Scientist: How does the starting design, a 69-residue minibinder, sit on its target, a prophage protein from Bacillota?

Target: MLKVNGVVIATPKTFKVTISDLDGESNRNAKGELIRDRIAVKRKLECEWPPLTMAEISAILQAVKDIYFQVEYPDPMEGTMVTKTFYVGDRTSPMYRNNNGNILWEGLSMNFIEK

Starting design: GGSDEEDIKQILAVLKLLFSEAKQIAEAGDPEQAKAMFKEVLNLAKQVYEEEGDPDIKKFIEEVEKALQ

Modelled complex:
Amino acid sequence: MLKVNGVVIATPKTFKVTISDLDGESNRNAKGELIRDRIAVKRKLECEWPPLTMAEISAILQAVKDIYFQVEYPDPMEGTMVTKTFYVGDRTSPMYRNNNGNILWEGLSMNFIEK
Amino acid sequence: GGSDEEDIKQILAVLKLLFSEAKQIAEAGDPEQAKAMFKEVLNLAKQVYEEEGDPDIKKFIEEVEKALQ
């Protein structure tokens, strides 16, 4: 279950958390040991949705309409639900399908990148 | 088309949200990403227009085309 700014959005069919270390320069100290300056640990949330109704896709798009937003999600590094601030990185264009008045938006995915 | 007037309004609301996102990216100073997103919105709107034929969707297509100029 994902919440964006406290609002529950449609559950992705696939949800992946990528955890990346951002490193600075690597240097050797006087003993010749490699010293690595770690700048940050960042999360990337990869969301892929099943076919969405107009109400569901509108709610997602409205929820992320600000450049930065808070996402509550299950974090595997922390082992619990956490809330962090994200922006949208990559997004797919959804596809339109009208099956005899049953309108669905297919193929939406988004990557949320930690601020 | 076969969609009623209420469905067309909802379709346009989705398309306009996608377009608004692209405009925000342009304002944030990433013009290459914004241009790519405008092209995606345009292609999607044309796909919808092929199925629905509604003149309000055609007007939206024209608006997106102006943003690409």

Colleague: All the structures and outcomes here are computed, and none is measured. On the binder's first helix, D7, Q10, I11, V14, L17 and L18 cover a largely hydrophobic patch that includes the target's M54, I57, L61 and W105. Further along, E21 forms a salt bridge with the target's R91. From the second helix, L44 rests against the target's P94, M95 and W105, while Q47, V48, E51 and E52 gather around the target's Y96.

Scientist: The first trial swaps a binder residue in each of those helices, L18->E and V48->K. What happens?

Colleague: A large predicted loss. L18 lies against the target's L61 and P94, and V48 against its Y96, whereas the variant has no reliable placement. Putting charges on these nonpolar surfaces is probably costly, though the two effects can't be separated.

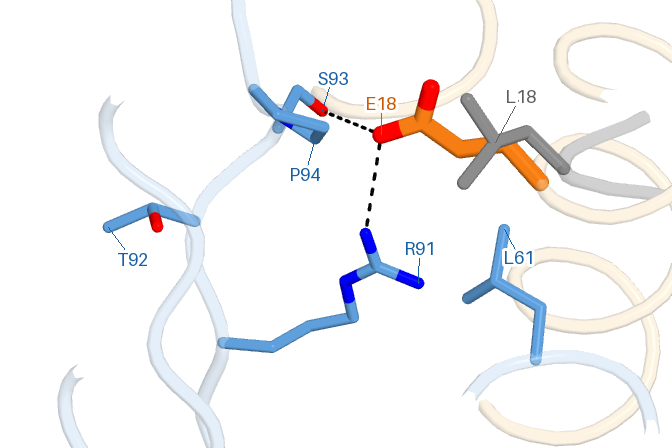
L18->E near the target's L61 and P94, with the old side chain gray, the new one orange and target residues blue. Here and below, any dashes link polar atoms that lie close in one sampled model; the description keeps to bonds found in a majority of the models.

Scientist: What about V14->F in the first helix, with M37->N in the second?

Colleague: The predicted loss is again large. V14 fits against the target's I57 and W105, while M37 only grazes its R91. No dependable bound structure emerges after the swaps. One possibility is that the phenyl ring is too bulky for valine's place.

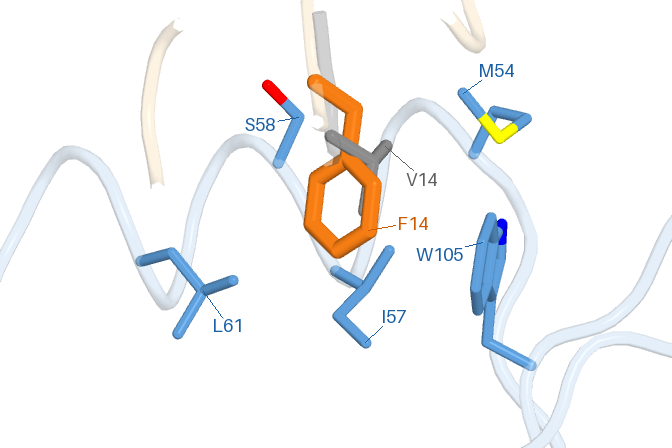
V14->F beside the target's M54, I57 and W105.

Scientist: And D7->E, I11->F and L15->A, all in the first helix?

Colleague: Together they bring a large predicted loss. D7 contacts the target's M54 and I103, I11 meets its Y96 and W105, and L15 just brushes that tryptophan. The variant's position is uncertain. Phenylalanine may crowd the target's aromatic rings, or alanine may loosen the binder's own packing.

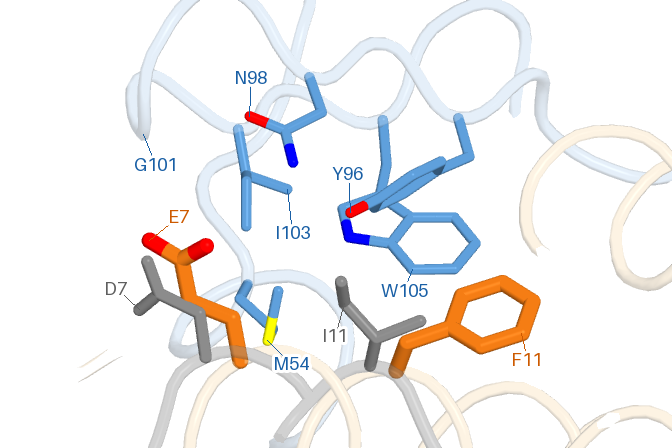
I11->F and D7->E near the target's M54, Y96, I103 and W105.

Scientist: How does D7->A fare with M37->F and E52->F in the second helix?

Colleague: It comes out as a large predicted loss. A7 keeps the target's I103 but lets go of its M54, and F37 settles against the target's R91 and S93. E52 hydrogen-bonds to the target's Y96 and N98, which F52 hardly reaches. The binder's S3 and Q47 lose hydrogen bonds too, so the new contacts seem not to repay the missing polar ones.

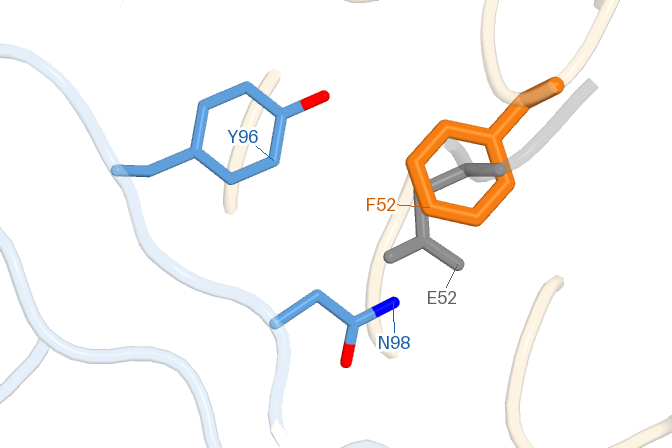
E52->F beside the target's Y96 and N98.

Scientist: What comes of V14->I and L18->M in the first helix?

Colleague: A predicted gain, and both swaps carry forward in the best design so far. I14 keeps valine's contacts with the target's I57 and W105 and extends to its M54 and S58. M18 covers the target's L61 and P94 as leucine does, and the binder's M37 now leans on the target's R91. Isoleucine adds one carbon while staying branched near the backbone, which plausibly fills the space better, but methionine may share the credit.

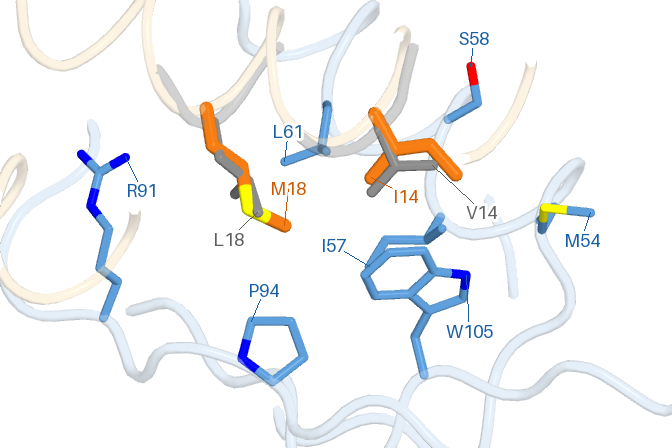
V14->I and L18->M among the target's M54, I57, S58, L61, P94 and W105.

Scientist: From there, what do S3->A in the opening loop, I11->V and E51->I do?

Colleague: They give a further predicted gain, and all three join the best design so far. A3 gives up serine's hydrogen bond to the target's N98, V11 still meets the target's Y96 and W105, and I51 lies on that tyrosine as glutamate does. A nonpolar neighbour may suit the ring, but the contacts don't clearly explain the gain.

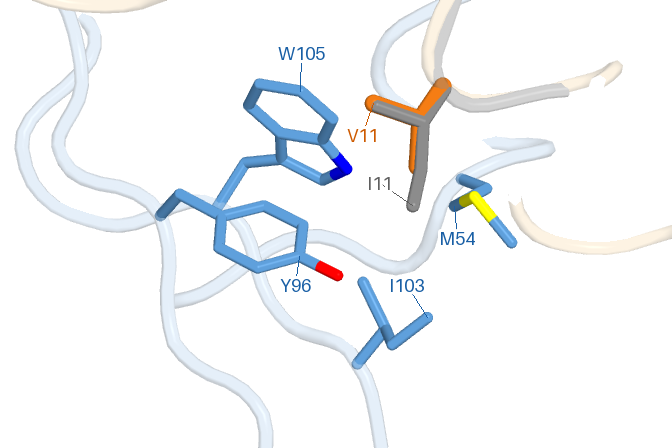
I11->V next to the target's Y96 and W105.

Scientist: Suppose the swaps are I14->W, A28->W and E40->N.

Colleague: Against the best design so far, that is a large predicted loss. I14 is surrounded by the target's M54, I57, S58 and W105, A28 skims its I67, and E40 touches its S93. The variant can't be placed with confidence. Tryptophan may well overfill position 14, although the other swaps could contribute.

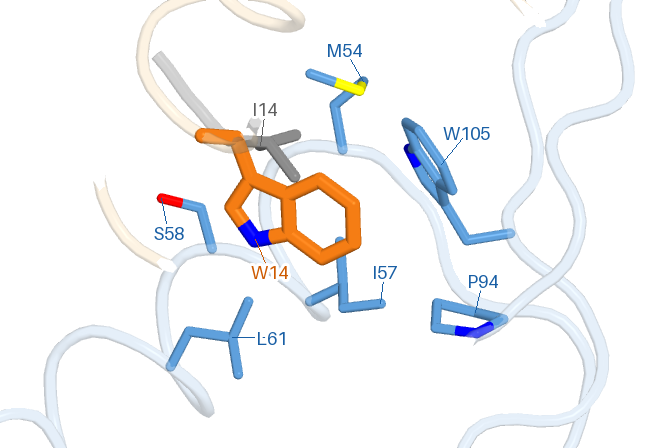
I14->W among the target's M54, I57, S58 and W105.

Scientist: Where do L17->N, Q24->F and Q47->F lead?

Colleague: To a large predicted loss. L17 spans the target's L61 and Q62, but N17 keeps only the leucine. F24 stays against the target's I67, yet its ring cannot supply glutamine's hydrogen bond to the target's K65 backbone. F47 makes firmer contact with the target's Y96, apparently too little to compensate.

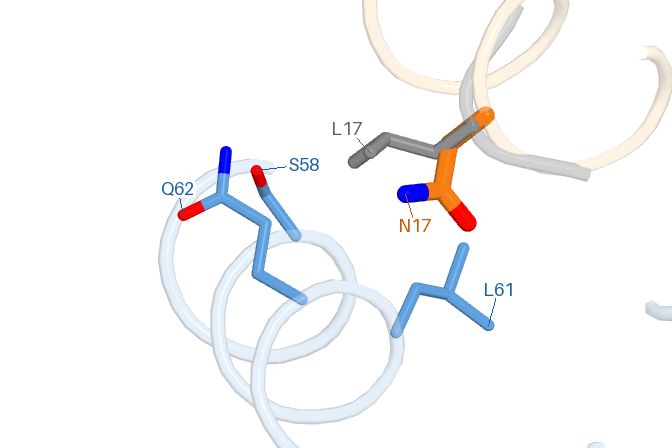
L17->N beside the target's S58, L61 and Q62.

Scientist: How about D7->M, I14->Y and E21->L along the first helix?

Colleague: This trial also shows a large predicted loss. It alters the residue resting on the target's M54 and I103, the isoleucine beside its W105, and the salt-bridge partner of its R91. With no trustworthy pose, the new contacts are unknown. Still, each aromatic tried at binder position 14 accompanies a large loss, which suggests a size limit.

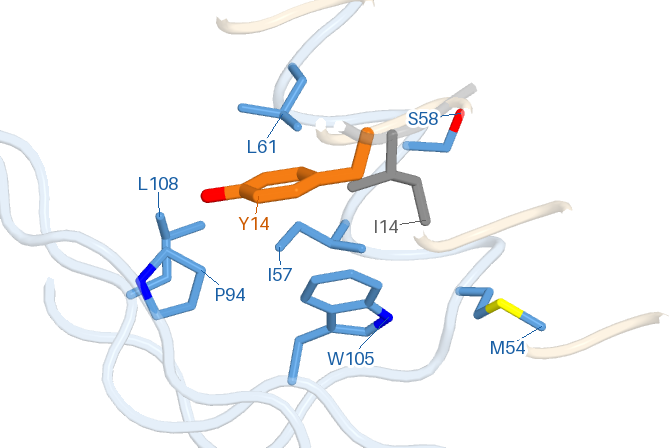
I14->Y, with the variant laid onto the earlier design's pose, near the target's M54, I57 and W105.

Scientist: What follows from A3->L, with E40->S and L44->S in the second helix?

Colleague: The result is a large predicted loss. L3 picks up the target's I103, but S40 only skims the target's S93. S44 gives up leucine's hold on the target's P94, M95 and W105, and the binder's M18 and I51 slip off the target's L61 and Y96, respectively. Removing that leucine may unsettle the wider interface.

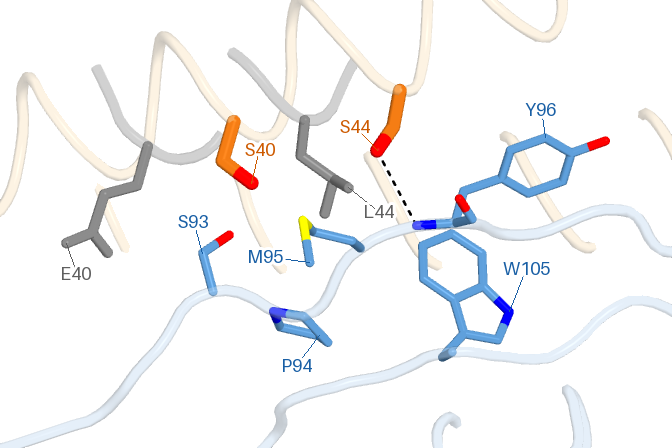
L44->S and E40->S near the target's S93, P94, M95 and W105.

Scientist: And E21->L, A28->P and E52->D?

Colleague: The prediction is essentially unchanged, so the best design so far stands. L21 trades the salt bridge for packing against the target's V88 and R91, and P28 has no lasting contact. D52 preserves the hydrogen bonds to the target's Y96 and N98, suggesting that a shorter acid can do the same job.

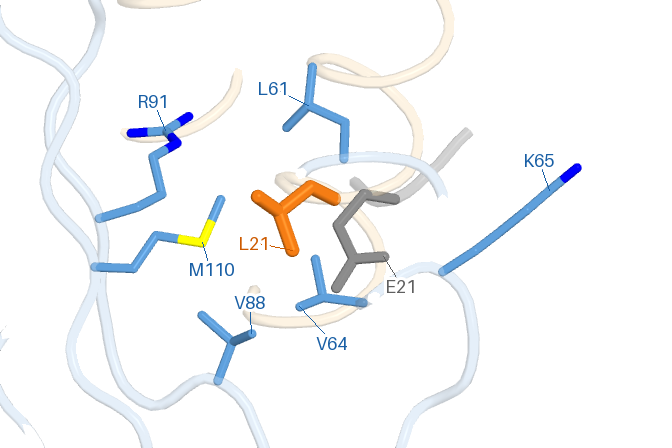
E21->L near the target's V64, V88 and R91.

Scientist: What is the effect of G2->P in the loop, plus E21->D and I51->K?

Colleague: Neither a predicted gain nor a loss, and the swaps aren't kept. P2, like glycine, scarcely meets the target, and D21 retains the salt bridge to its R91. K51 lies along the target's Y96 and N98, while the binder's G1 gains backbone hydrogen bonds nearby. Position 51 therefore seems not to require a purely hydrophobic side chain.

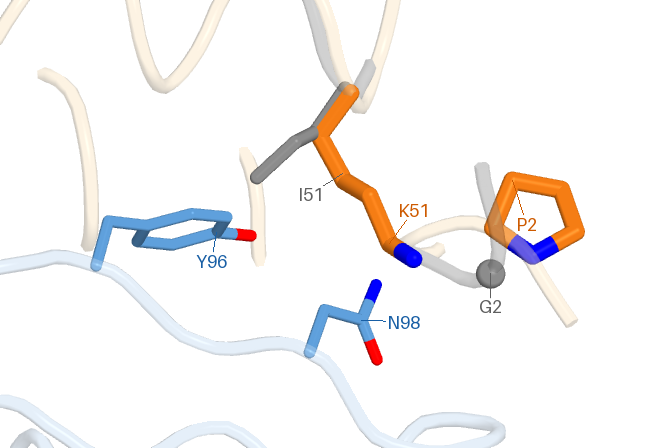
I51->K and G2->P with the target's Y96 and N98.

Scientist: What happens with I8->Q in the first helix and L44->S in the second?

Colleague: The pair produces a large predicted loss. Neither I8 nor Q8 stays in touch with the target. S44 hydrogen-bonds to the target's S93 and to the backbone of its P94, but loses leucine's packing against the target's P94, M95 and W105. That lost packing is the likelier cause, though Q8 could affect the binder's fold.

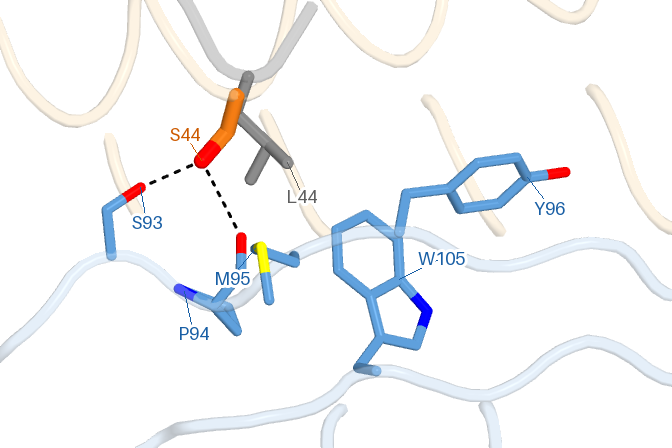
L44->S beside the target's S93, P94, M95 and W105.

Scientist: How do E21->Q and Q24->K in the first helix compare?

Colleague: They are predicted to be about level with the best design so far, and neither carries forward. Q21 loses the salt bridge to the target's R91, but the binder's E40 takes it over. K24 keeps the hydrogen bond to the target's K65 backbone and exchanges contact with its I67 for a salt bridge to its D66. These polar contacts appear able to rearrange at little cost.

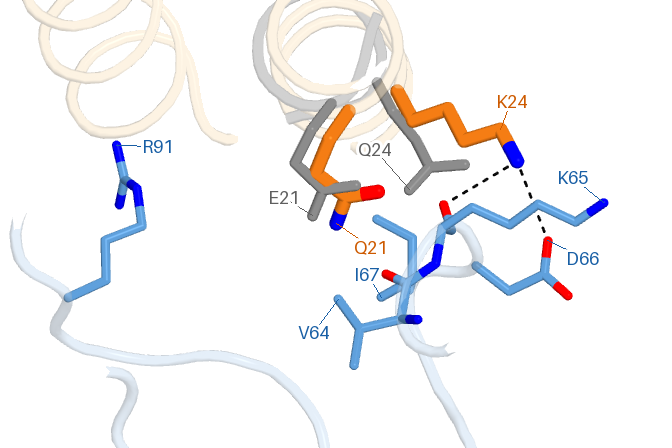
Q24->K and E21->Q near the target's K65, D66 and R91.

Scientist: What about I14->L, L44->K and Q47->P?

Colleague: A large predicted loss, with no credible bound arrangement. I14 and L44 both contact the target's W105, while Q47 only brushes its M95 and Y96. Leucine changes the branching, lysine brings charge to a nonpolar patch, and proline can disrupt the second helix. Any of these could be responsible.

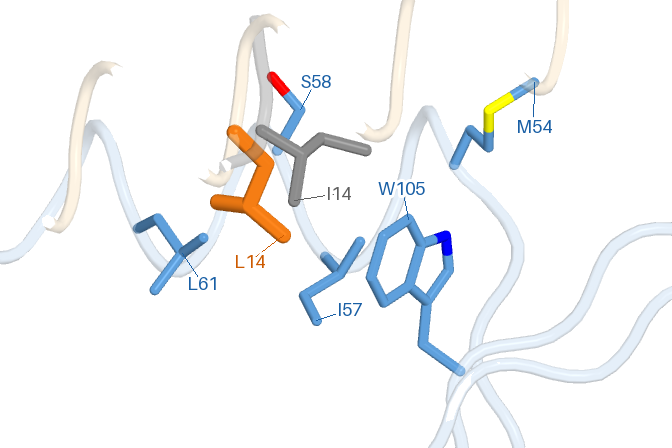
I14->L, with the variant laid onto the earlier design's pose, near the target's M54, I57 and W105.

Scientist: And L44->S paired with Q47->N?

Colleague: A predicted loss, though milder than in the other trials with this serine. S44 again replaces hydrophobic packing with a hydrogen bond to the target's P94 backbone. N47 engages the target's M95 and Y96 more closely than glutamine and hydrogen-bonds to the tyrosine's backbone, which may partly compensate.

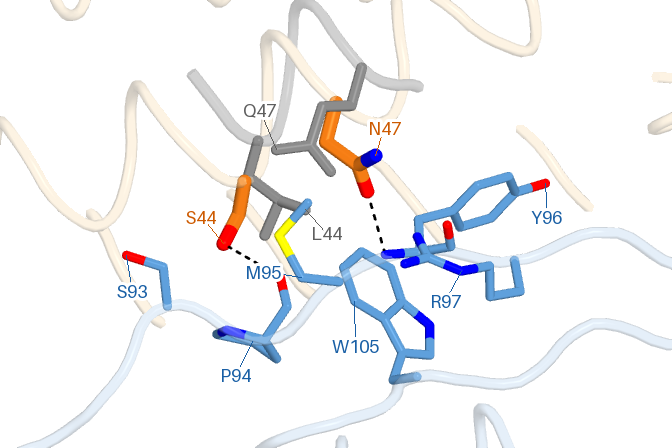
L44->S and Q47->N near the target's P94, M95, Y96 and W105.

Scientist: Which design is best overall?

Colleague: The one carrying S3->A, I11->V, V14->I, L18->M and E51->I, a large predicted gain over the start, with a confidently modelled interface.

Final design: GGADEEDIKQVLAILKLMFSEAKQIAEAGDPEQAKAMFKEVLNLAKQVYEIEGDPDIKKFIEEVEKALQ

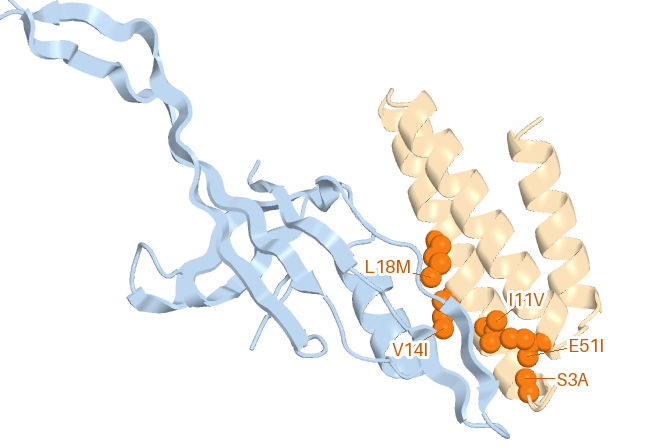
The final complex, with the target pale blue, the binder pale orange and side chains that differ from the start as orange spheres.

Scientist: So what does this target want from a binder?

Colleague: The predictions favor moderately sized nonpolar side chains at the centre. In the binder, that means V11 and I14 by the target's W105, L17 and M18 on its L61, L44 on its P94, M95 and W105, and V48 on its Y96. They also favor an acid at binder position 52, hydrogen-bonding to the target's Y96 and N98, and a donor at binder position 24 for the backbone around the target's K65. Binder positions 21 and 51 are more forgiving. No swap is tried alone, so the cautions are inferences: in the binder, avoid aromatics at 11, 14 and 52, charges at 18, 44 and 48, and a small polar residue in place of L44.